Sequence Edits in a Nanobody Designed Against Arsenate Reductase

The target was arsenate reductase (glutaredoxin) from Bacteroidota.

Target sequence: MKPIIYHNPRCTKSREALAWLEANGHEPVIVKYLDEALTYEVLDALLQTMDMDPRALIRINEADWKSHFADAELGDEELIYAMIEYPKLMQRPIVSWKNKAAVGRPLEAIKDLF

Starting nanobody binder, numbered sequentially along the chain: EVQLVESGGGVVQPGGSLRLSCAASGSLSNINVMAWYRQAPGKQRELVALILASGFTYSADSVKGRFTISRVNAKDTVYLQMNSLRPEDTALYYCYMDDDYNDIVYGYWGQGTLVTVSS

Here is the predicted structure of the unmutated complex.
Amino acid sequence: MKPIIYHNPRCTKSREALAWLEANGHEPVIVKYLDEALTYEVLDALLQTMDMDPRALIRINEADWKSHFADAELGDEELIYAMIEYPKLMQRPIVSWKNKAAVGRPLEAIKDLF
Amino acid sequence: EVQLVESGGGVVQPGGSLRLSCAASGSLSNINVMAWYRQAPGKQRELVALILASGFTYSADSVKGRFTISRVNAKDTVYLQMNSLRPEDTALYYCYMDDDYNDIVYGYWGQGTLVTVSS
Repeated sequence: MKPIIYHNPRCTKSREALAWLEANGHEPVIVKYLDEALTYEVLDALLQTMDMDPRALIRINEADWKSHFADAELGDEELIYAMIEYPKLMQRPIVSWKNKAAVGRPLEAIKDLF
Repeated sequence: EVQLVESGGGVVQPGGSLRLSCAASGSLSNINVMAWYRQAPGKQRELVALILASGFTYSADSVKGRFTISRVNAKDTVYLQMNSLRPEDTALYYCYMDDDYNDIVYGYWGQGTLVTVSS
């Protein structure tokens, strides 16, 4: 079984998390979610695994959030679809391992999975 | 250059309370995550609580109901109200903040403030 990293290669924290995984003997499956959008089912499962409200995963300072959603009252499903439609809204990186997952900010959150 | 300055640590008896604070010295543009971690002697650093710019909070099970995290966005300041303290809460407490600027994320750690819970 391999860990999965939901990765933005431009993001310094995402690169830091990937580098740590590799330096510690892991060969993670790299999912570039900006290139190929996550499904609702995958993102919903990640949120449940992290015990995380979708609102907590949203990067509210992003232009896409401010332009499209800031004045709206959205439910959980609508927030998940928003992150799928506008993947830059999703906080990154996310690493999953077995039945645990975490956002790698700080990196120590990723280390705690192992 | 940004530095995080923790304060509020000290020696307290079991059942007591402390309030930790952490402020960023310098200009931060887009802080999303503020968190408290702790490290007890001989243990790994562990998450205590975090709070996001949205106001959403998370606390570790070991402190849930006893510790409350809060933030003041205008001052780049995070607090940890620690109630009903136990000897197992004895640790060096570290503040963390990150500043997410166009995929360049700068993570900052404080030097730590010591909390000792003993009779």

All structures and effects on binding described here came from computation, and none was measured.

1. The first candidate carried the binder edits Tyr58Ile + Asp98Glu. Tyr58 in CDR2 had no consistent contact, while Asp98 in CDR3 formed a salt bridge with target Arg105. With these edits, the binder was predicted to bind more avidly, and it became the parent sequence. Glu98 bridged target Lys13 as well as Arg105, whereas Ile58 only grazed Arg105 and Pro106. Binder Leu47, Leu50 and Ala53 gained packing contacts as Tyr37 and Leu52 lost theirs. Glutamate's longer reach may have helped, but neither edit was tested alone.

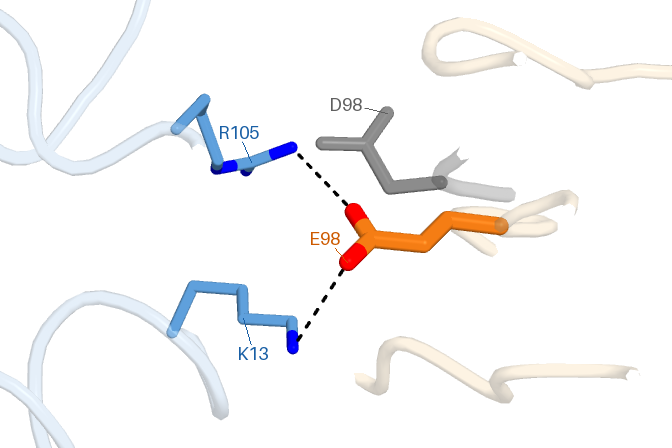
Asp98Glu beside target Lys13 and Arg105, with the old side chain gray, the new one orange and target residues blue. Only one of the repeated predictions is pictured each time, with dashes for its possible hydrogen bonds; some don't hold up in repeat predictions, and the text doesn't count them.

2. Asp100Glu lengthened a CDR3 residue that formed salt bridges with target Arg59 and Arg92. Predicted binding moved upward, and the edit was carried forward. Glu100 kept those bridges and also reached target Arg105, suggesting that the extra methylene placed its carboxylate better among the arginines.

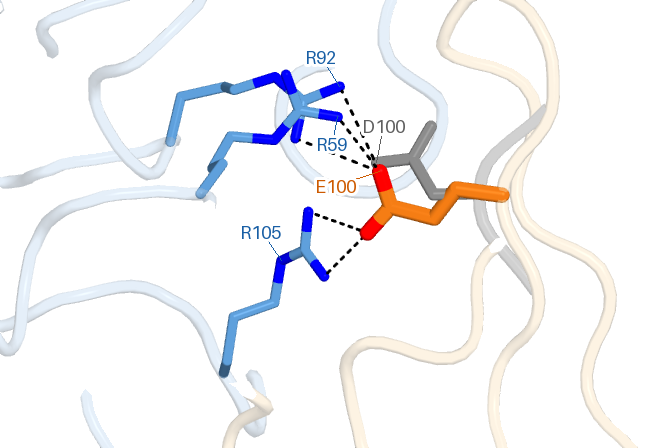
Asp100Glu with target Arg59, Arg92 and Arg105.

3. Val105Trp replaced a CDR3 valine that lay against target Thr12 and Lys13 and hydrogen-bonded to Thr12 through its backbone. The computed outcome was a large loss of binding, and the parent sequence stood. The binder could not be placed reliably, perhaps because the indole was too bulky for this site.

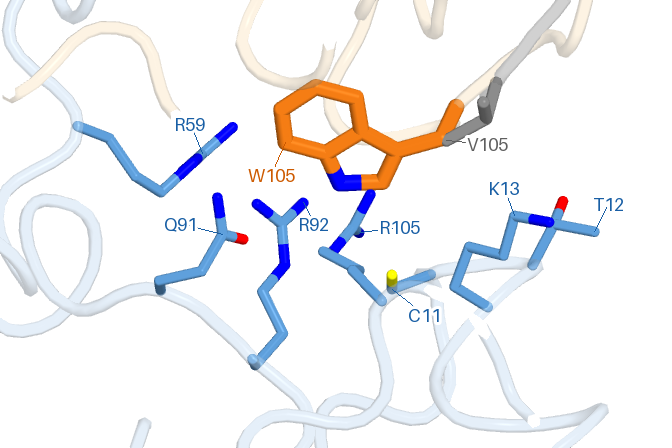
Val105Trp with target residues including Thr12, Lys13 and Arg105.

4. Leu50Phe + Glu100Val changed a CDR2 leucine resting on target Pro106 and the glutamate bridging target Arg59, Arg92 and Arg105. Modelled affinity worsened sharply, and both edits were dropped. No dependable complex emerged. Valine cannot form salt bridges and phenylalanine may have crowded Pro106, but their effects could not be separated.

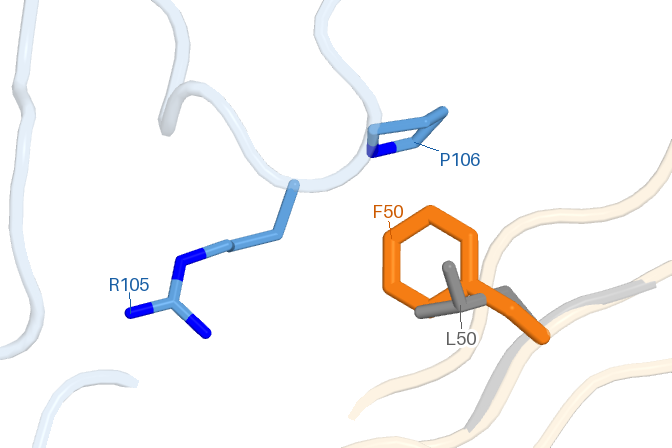
Leu50Phe laid onto the parent's pose, beside target Arg105 and Pro106.

5. Asn30Tyr altered a CDR1 residue that touched and hydrogen-bonded to target Asn61. With this edit, the binder was expected to bind far less avidly, so the parent sequence was retained. Tyr30 still touched Asn61, but the hydrogen bond disappeared, as did the one from the backbone of binder Ile31. The small amide probably suited this polar contact better than a ring.

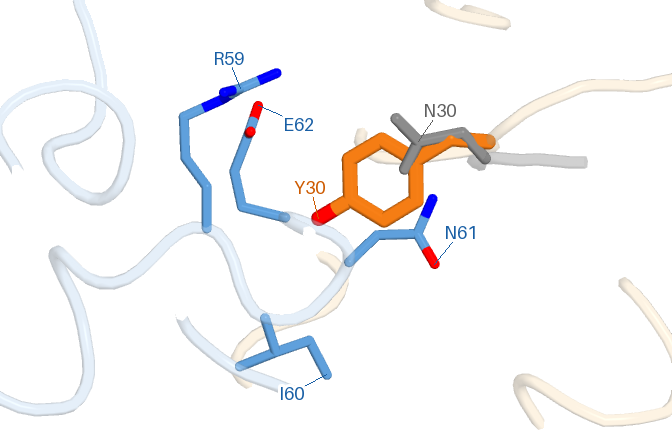
Asn30Tyr with target Arg59, Ile60, Asn61 and Glu62.

6. Glu98Trp replaced the CDR3 carboxylate paired with target Lys13 and Arg105. The predicted direction of binding was steeply downward, and the edit was discarded. The binding geometry was uncertain, but a large neutral ring would presumably suit these positive side chains poorly.

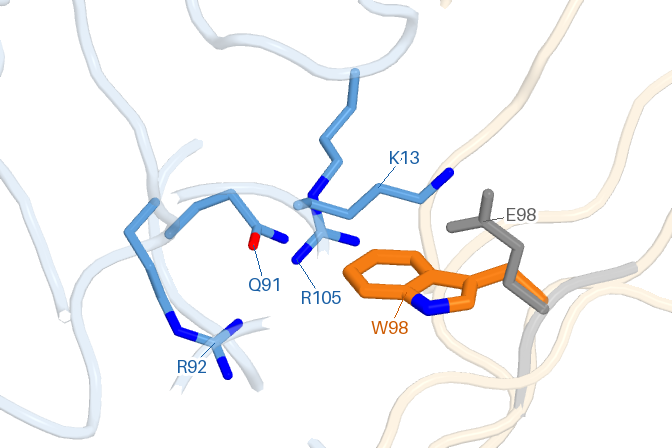
Glu98Trp laid onto the parent's pose, with target Lys13, Gln91, Arg92 and Arg105.

7. Leu52Trp enlarged a CDR2 residue that only brushed target Ala56, Gln91 and Arg105. The outcome was no real change in computed binding, and the parent sequence stood. The binder adopted a different pose, with Trp52 lying against target Arg15, Glu16 and Ala19 and hydrogen-bonding to the backbone of Thr12. It apparently traded one arrangement for a comparable one.

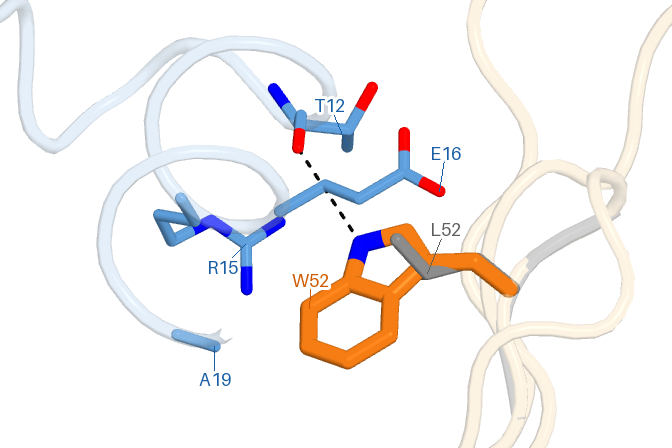
Leu52Trp with the old binder laid onto the new pose, beside target Thr12, Arg15, Glu16 and Ala19.

8. Leu52Ile + Asn102Phe changed the same lightly engaged leucine and a CDR3 asparagine with no persistent target contact. Predicted affinity worsened greatly, and neither edit was kept. The candidate had no trustworthy pose, and the sparse original contacts did not explain the loss.

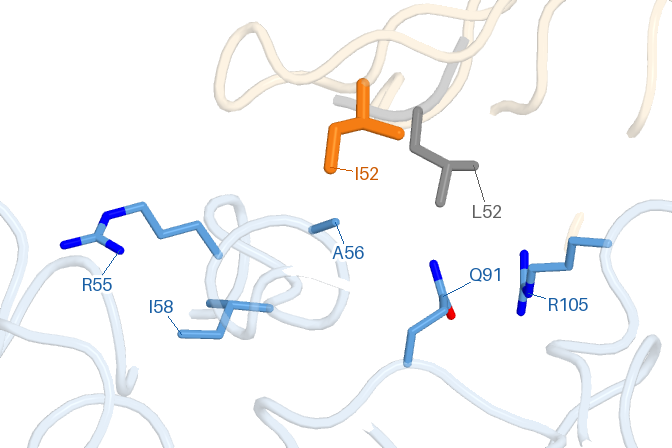
Leu52Ile with target residues including Ala56, Gln91 and Arg105.

9. The next candidate carried Asn32Ser + Asp103Tyr. Asn32 in CDR1 grazed target Asn61, Gln91 and Arg105. Asp103 in CDR3 formed a salt bridge with target Arg92, hydrogen-bonded to Asn8, lay against Arg10 and Cys11, and shared a backbone hydrogen bond with Thr12. With these edits, the binder was predicted to bind much less avidly, and both were rejected. Its placement was unresolved. Tyrosine may have disrupted the polar network around Asp103, although Asn32Ser could also have contributed.

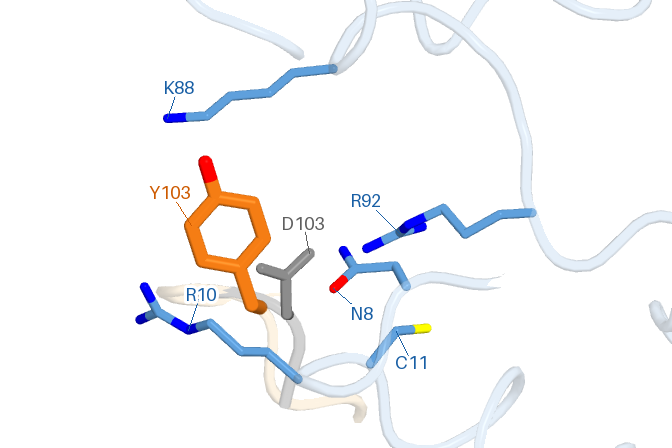
Asp103Tyr laid onto the parent's pose, with target Asn8, Arg10, Cys11, Lys88 and Arg92.

10. Ala53Trp enlarged a CDR2 alanine in contact with target Ile60. Modelled binding moved sharply downward, leaving the parent sequence unchanged. No reliable structure resulted, possibly because a space suited to a methyl group could not hold an indole.

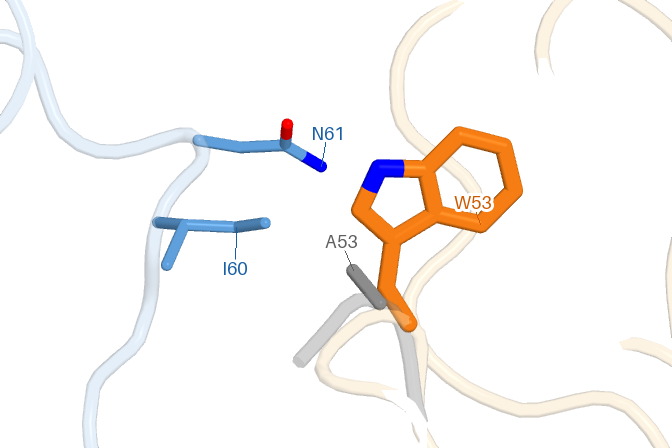
Ala53Trp beside target Ile60 and Asn61.

11. Ser54Asn + Ile58Tyr altered CDR2, where Ser54 touched target Ala56 and hydrogen-bonded to its backbone, and Ile58 skimmed target Arg105 and Pro106. The predicted outcome was a loss of binding, and the pair was set aside. Asn54 added a hydrogen bond to the backbone of target Ile58 and contact with target Ile60. Binder Tyr58 met target Pro106 and Ala109 and hydrogen-bonded to Asp112. These gains did not explain the decline, though the loss of the backbone bond from binder Ile31 to target Asn61 may have mattered.

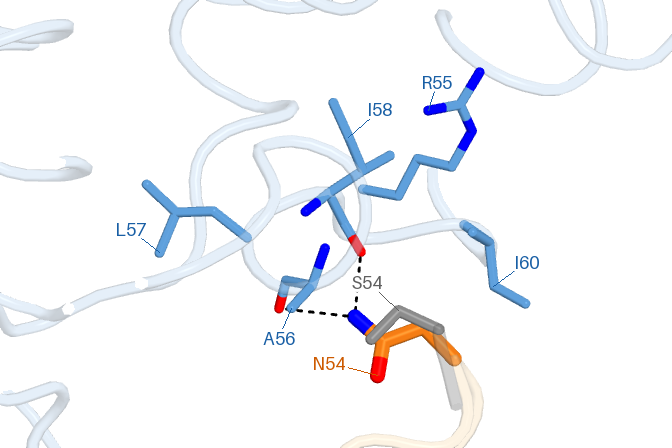
Ser54Asn with target residues including Ala56, Ile58 and Ile60.

12. Ser54Val + Val105His changed the serine bonded to the backbone of target Ala56 and the valine lying against target Thr12 and Lys13. Computed affinity worsened severely, and the parent sequence remained. The complex could not be modelled with confidence. Loss of the serine hydroxyl, a larger polar group at binder position 105, or both could have been responsible.

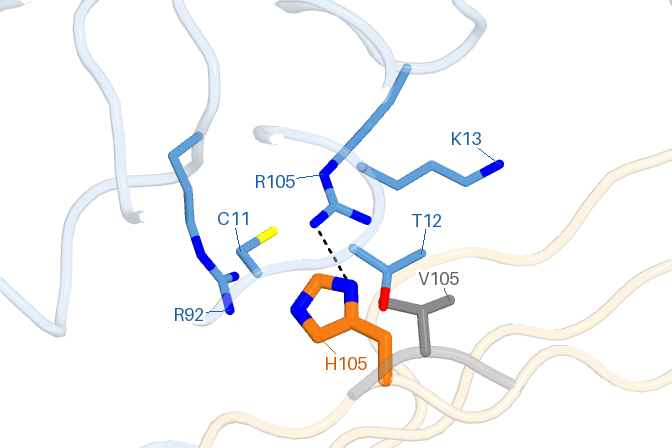
Val105His with target Cys11, Thr12, Lys13, Arg92 and Arg105.

13. Leu52Tyr again replaced the leucine in marginal contact with target Ala56, Gln91 and Arg105. With this edit, the binder was expected to bind less avidly, and it was not adopted. The pose changed, bringing Tyr52 against target Thr12 and Glu16. In this parent sequence, both aromatic replacements seemed to favor another binding arrangement, without benefit.

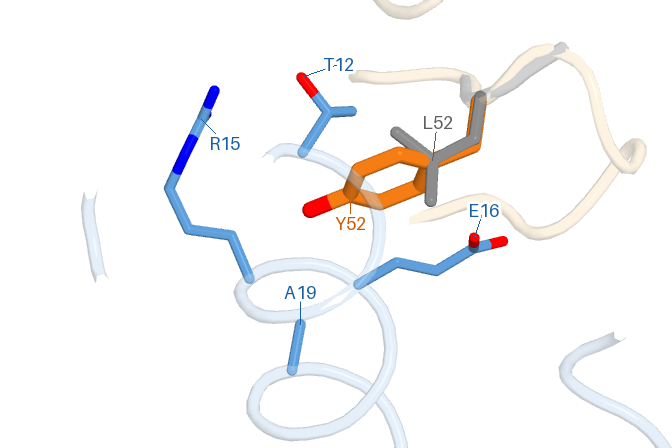
Leu52Tyr with the old binder laid onto the new pose, beside target Thr12, Arg15, Glu16 and Ala19.

14. Asn32Asp + Ile58Tyr changed residues with only glancing contacts, Asn32 to target Asn61, Gln91 and Arg105, and Ile58 to target Arg105 and Pro106. Predicted binding moved upward, and this candidate became the parent sequence. Asp32 hydrogen-bonded to target Gln91 and formed a salt bridge with Arg105, which lost its bridge to binder Glu98. The restored Tyr58 met target Pro106 and Ala109 and hydrogen-bonded to Asp112. Both the new charge and the ring's packing plausibly helped, although candidate 11 showed that these tyrosine contacts did not guarantee a gain.

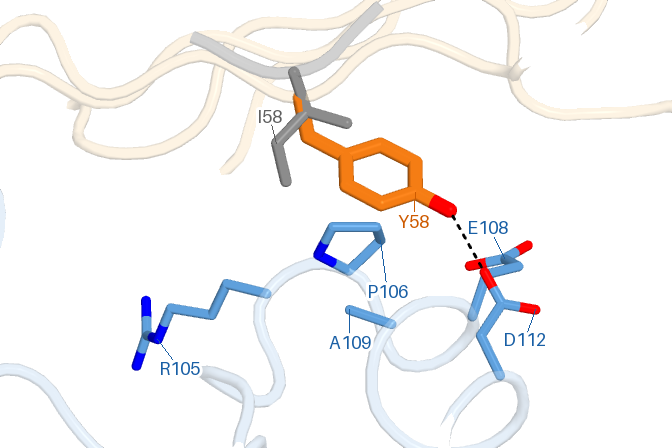
Ile58Tyr with target Arg105, Pro106, Glu108, Ala109 and Asp112.

15. Ser54Lys replaced the serine that touched and hydrogen-bonded to target Ala56. The modelled outcome was a large loss of binding, and the edit was dropped. No credible pose was found. Every candidate that replaced Ser54 had fared worse, consistent with a preference for a small hydroxyl side chain, although only lysine was tested alone.

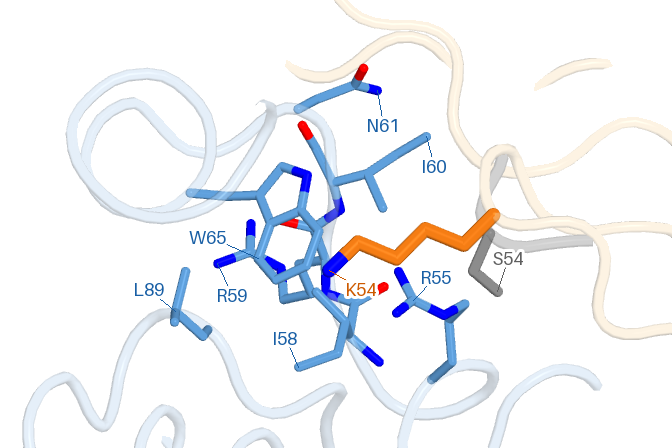
Ser54Lys laid onto the parent's pose, with target residues including Arg55, Ile58, Arg59 and Ile60.

16. Leu52Trp was made in the current parent sequence, where Leu52 lightly touched target Gln91 and Arg105. Predicted affinity improved greatly, and the edit was carried forward. Trp52 nestled against target Met52, Ala56, Gln91, Val103 and Arg105 and hydrogen-bonded to the Arg105 backbone. Binder Leu47 and Tyr58 gained contact with target Glu108, and binder Glu98 regained its bridge to Arg105. The indole probably filled a partly hydrophobic site that leucine had left open. Because candidate 7 differed only in lacking Asn32Asp + Ile58Tyr, one or both of those edits may have held the binder in a pose that let tryptophan enter.

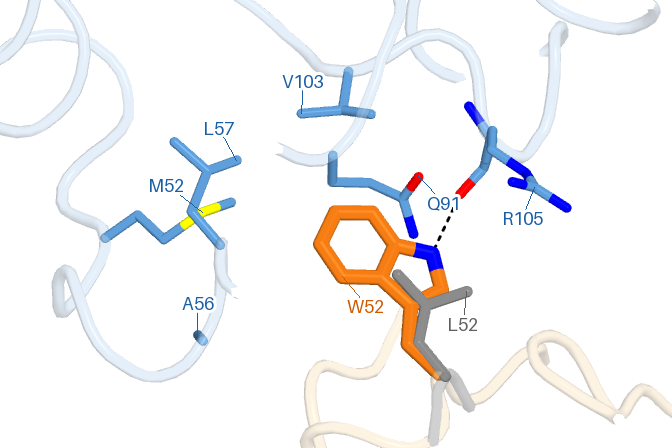
Leu52Trp with target Met52, Ala56, Leu57, Gln91, Val103 and Arg105.

17. Leu50Asp + Ala53Gly changed CDR2 residues that rested on the target, the leucine on Arg105 and Pro106 and the alanine on Ile60. With these edits, the binder was predicted to bind far less avidly, and neither was retained. Asp50 touched only Pro106, and Gly53 scarcely reached Ile60. Binder Ile31 lost its bond to target Asn61, and binder Glu98 its bridge to Arg105. Reduced nonpolar packing at either position was a plausible cause, and the added charge formed no compensating salt bridge.

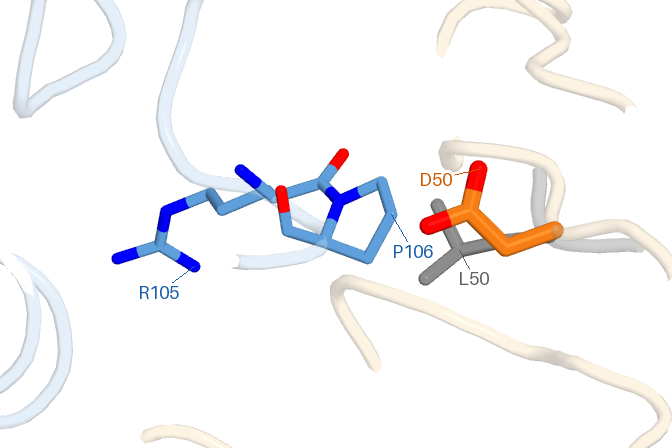
Leu50Asp beside target Arg105 and Pro106.

18. Asp103Gln replaced the aspartate that now formed salt bridges with target Arg10 and Arg92, alongside its contacts with Asn8, Cys11 and Thr12. Computed binding moved in neither direction appreciably, and the parent sequence was kept. Gln103 hydrogen-bonded to target Asn8 and Glu62, touched Arg10 and Lys88, and made a backbone hydrogen bond to Arg92. Binder Asp32 gained a bridge to target Arg59 and binder Tyr96 a hydrogen bond to target Lys13, while binder Trp52 and Val105 lost some packing. The new polar contacts apparently offset the losses.

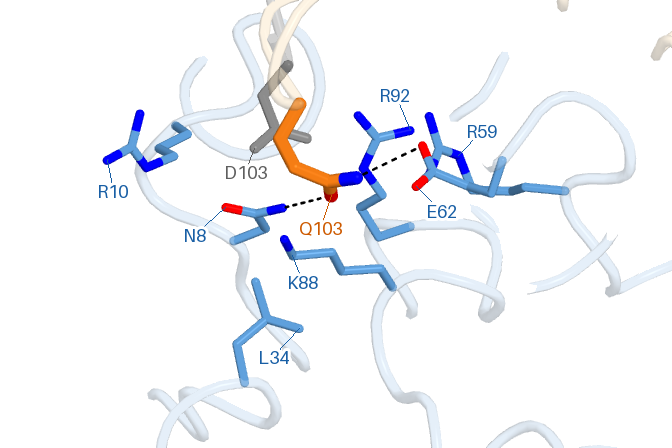
Asp103Gln with target residues including Asn8, Arg10, Glu62, Lys88 and Arg92.

The best design overall was candidate 16, which differed from the start by Asn32Asp + Leu52Trp + Asp98Glu + Asp100Glu. Its interface was modelled with confidence, and it was predicted to bind far better than the starting nanobody.

Final sequence: EVQLVESGGGVVQPGGSLRLSCAASGSLSNIDVMAWYRQAPGKQRELVALIWASGFTYSADSVKGRFTISRVNAKDTVYLQMNSLRPEDTALYYCYMEDEYNDIVYGYWGQGTLVTVSS

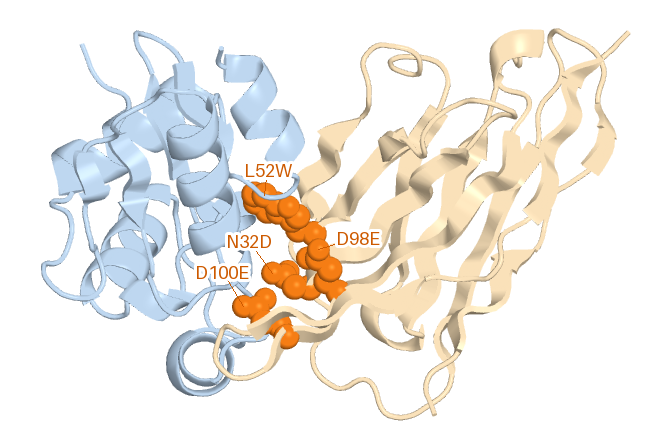
The whole final complex, with the target pale blue, the binder pale orange and side chains that differ from the start as orange spheres.

The predictions favored acidic binder residues facing the target's basic cluster of Lys13, Arg59, Arg92 and Arg105, namely aspartate at position 32 and glutamate at 98 and 100. In CDR2 they favored tryptophan at 52, when accompanied by Asp32 and Tyr58, with Leu50 and Tyr58 lying against target Pro106. Binder position 103 accepted aspartate or glutamine, suggesting that hydrogen bonding could stand in for charge there.

Elsewhere the predictions favored keeping the binder's compact Asn30, Ala53, Ser54 and Val105, and disfavored large side chains at those positions. They also argued against a bulky neutral residue at 98 and, on the weaker evidence of paired edits, against removing the charge at 100, placing tyrosine at 103 or replacing Leu50.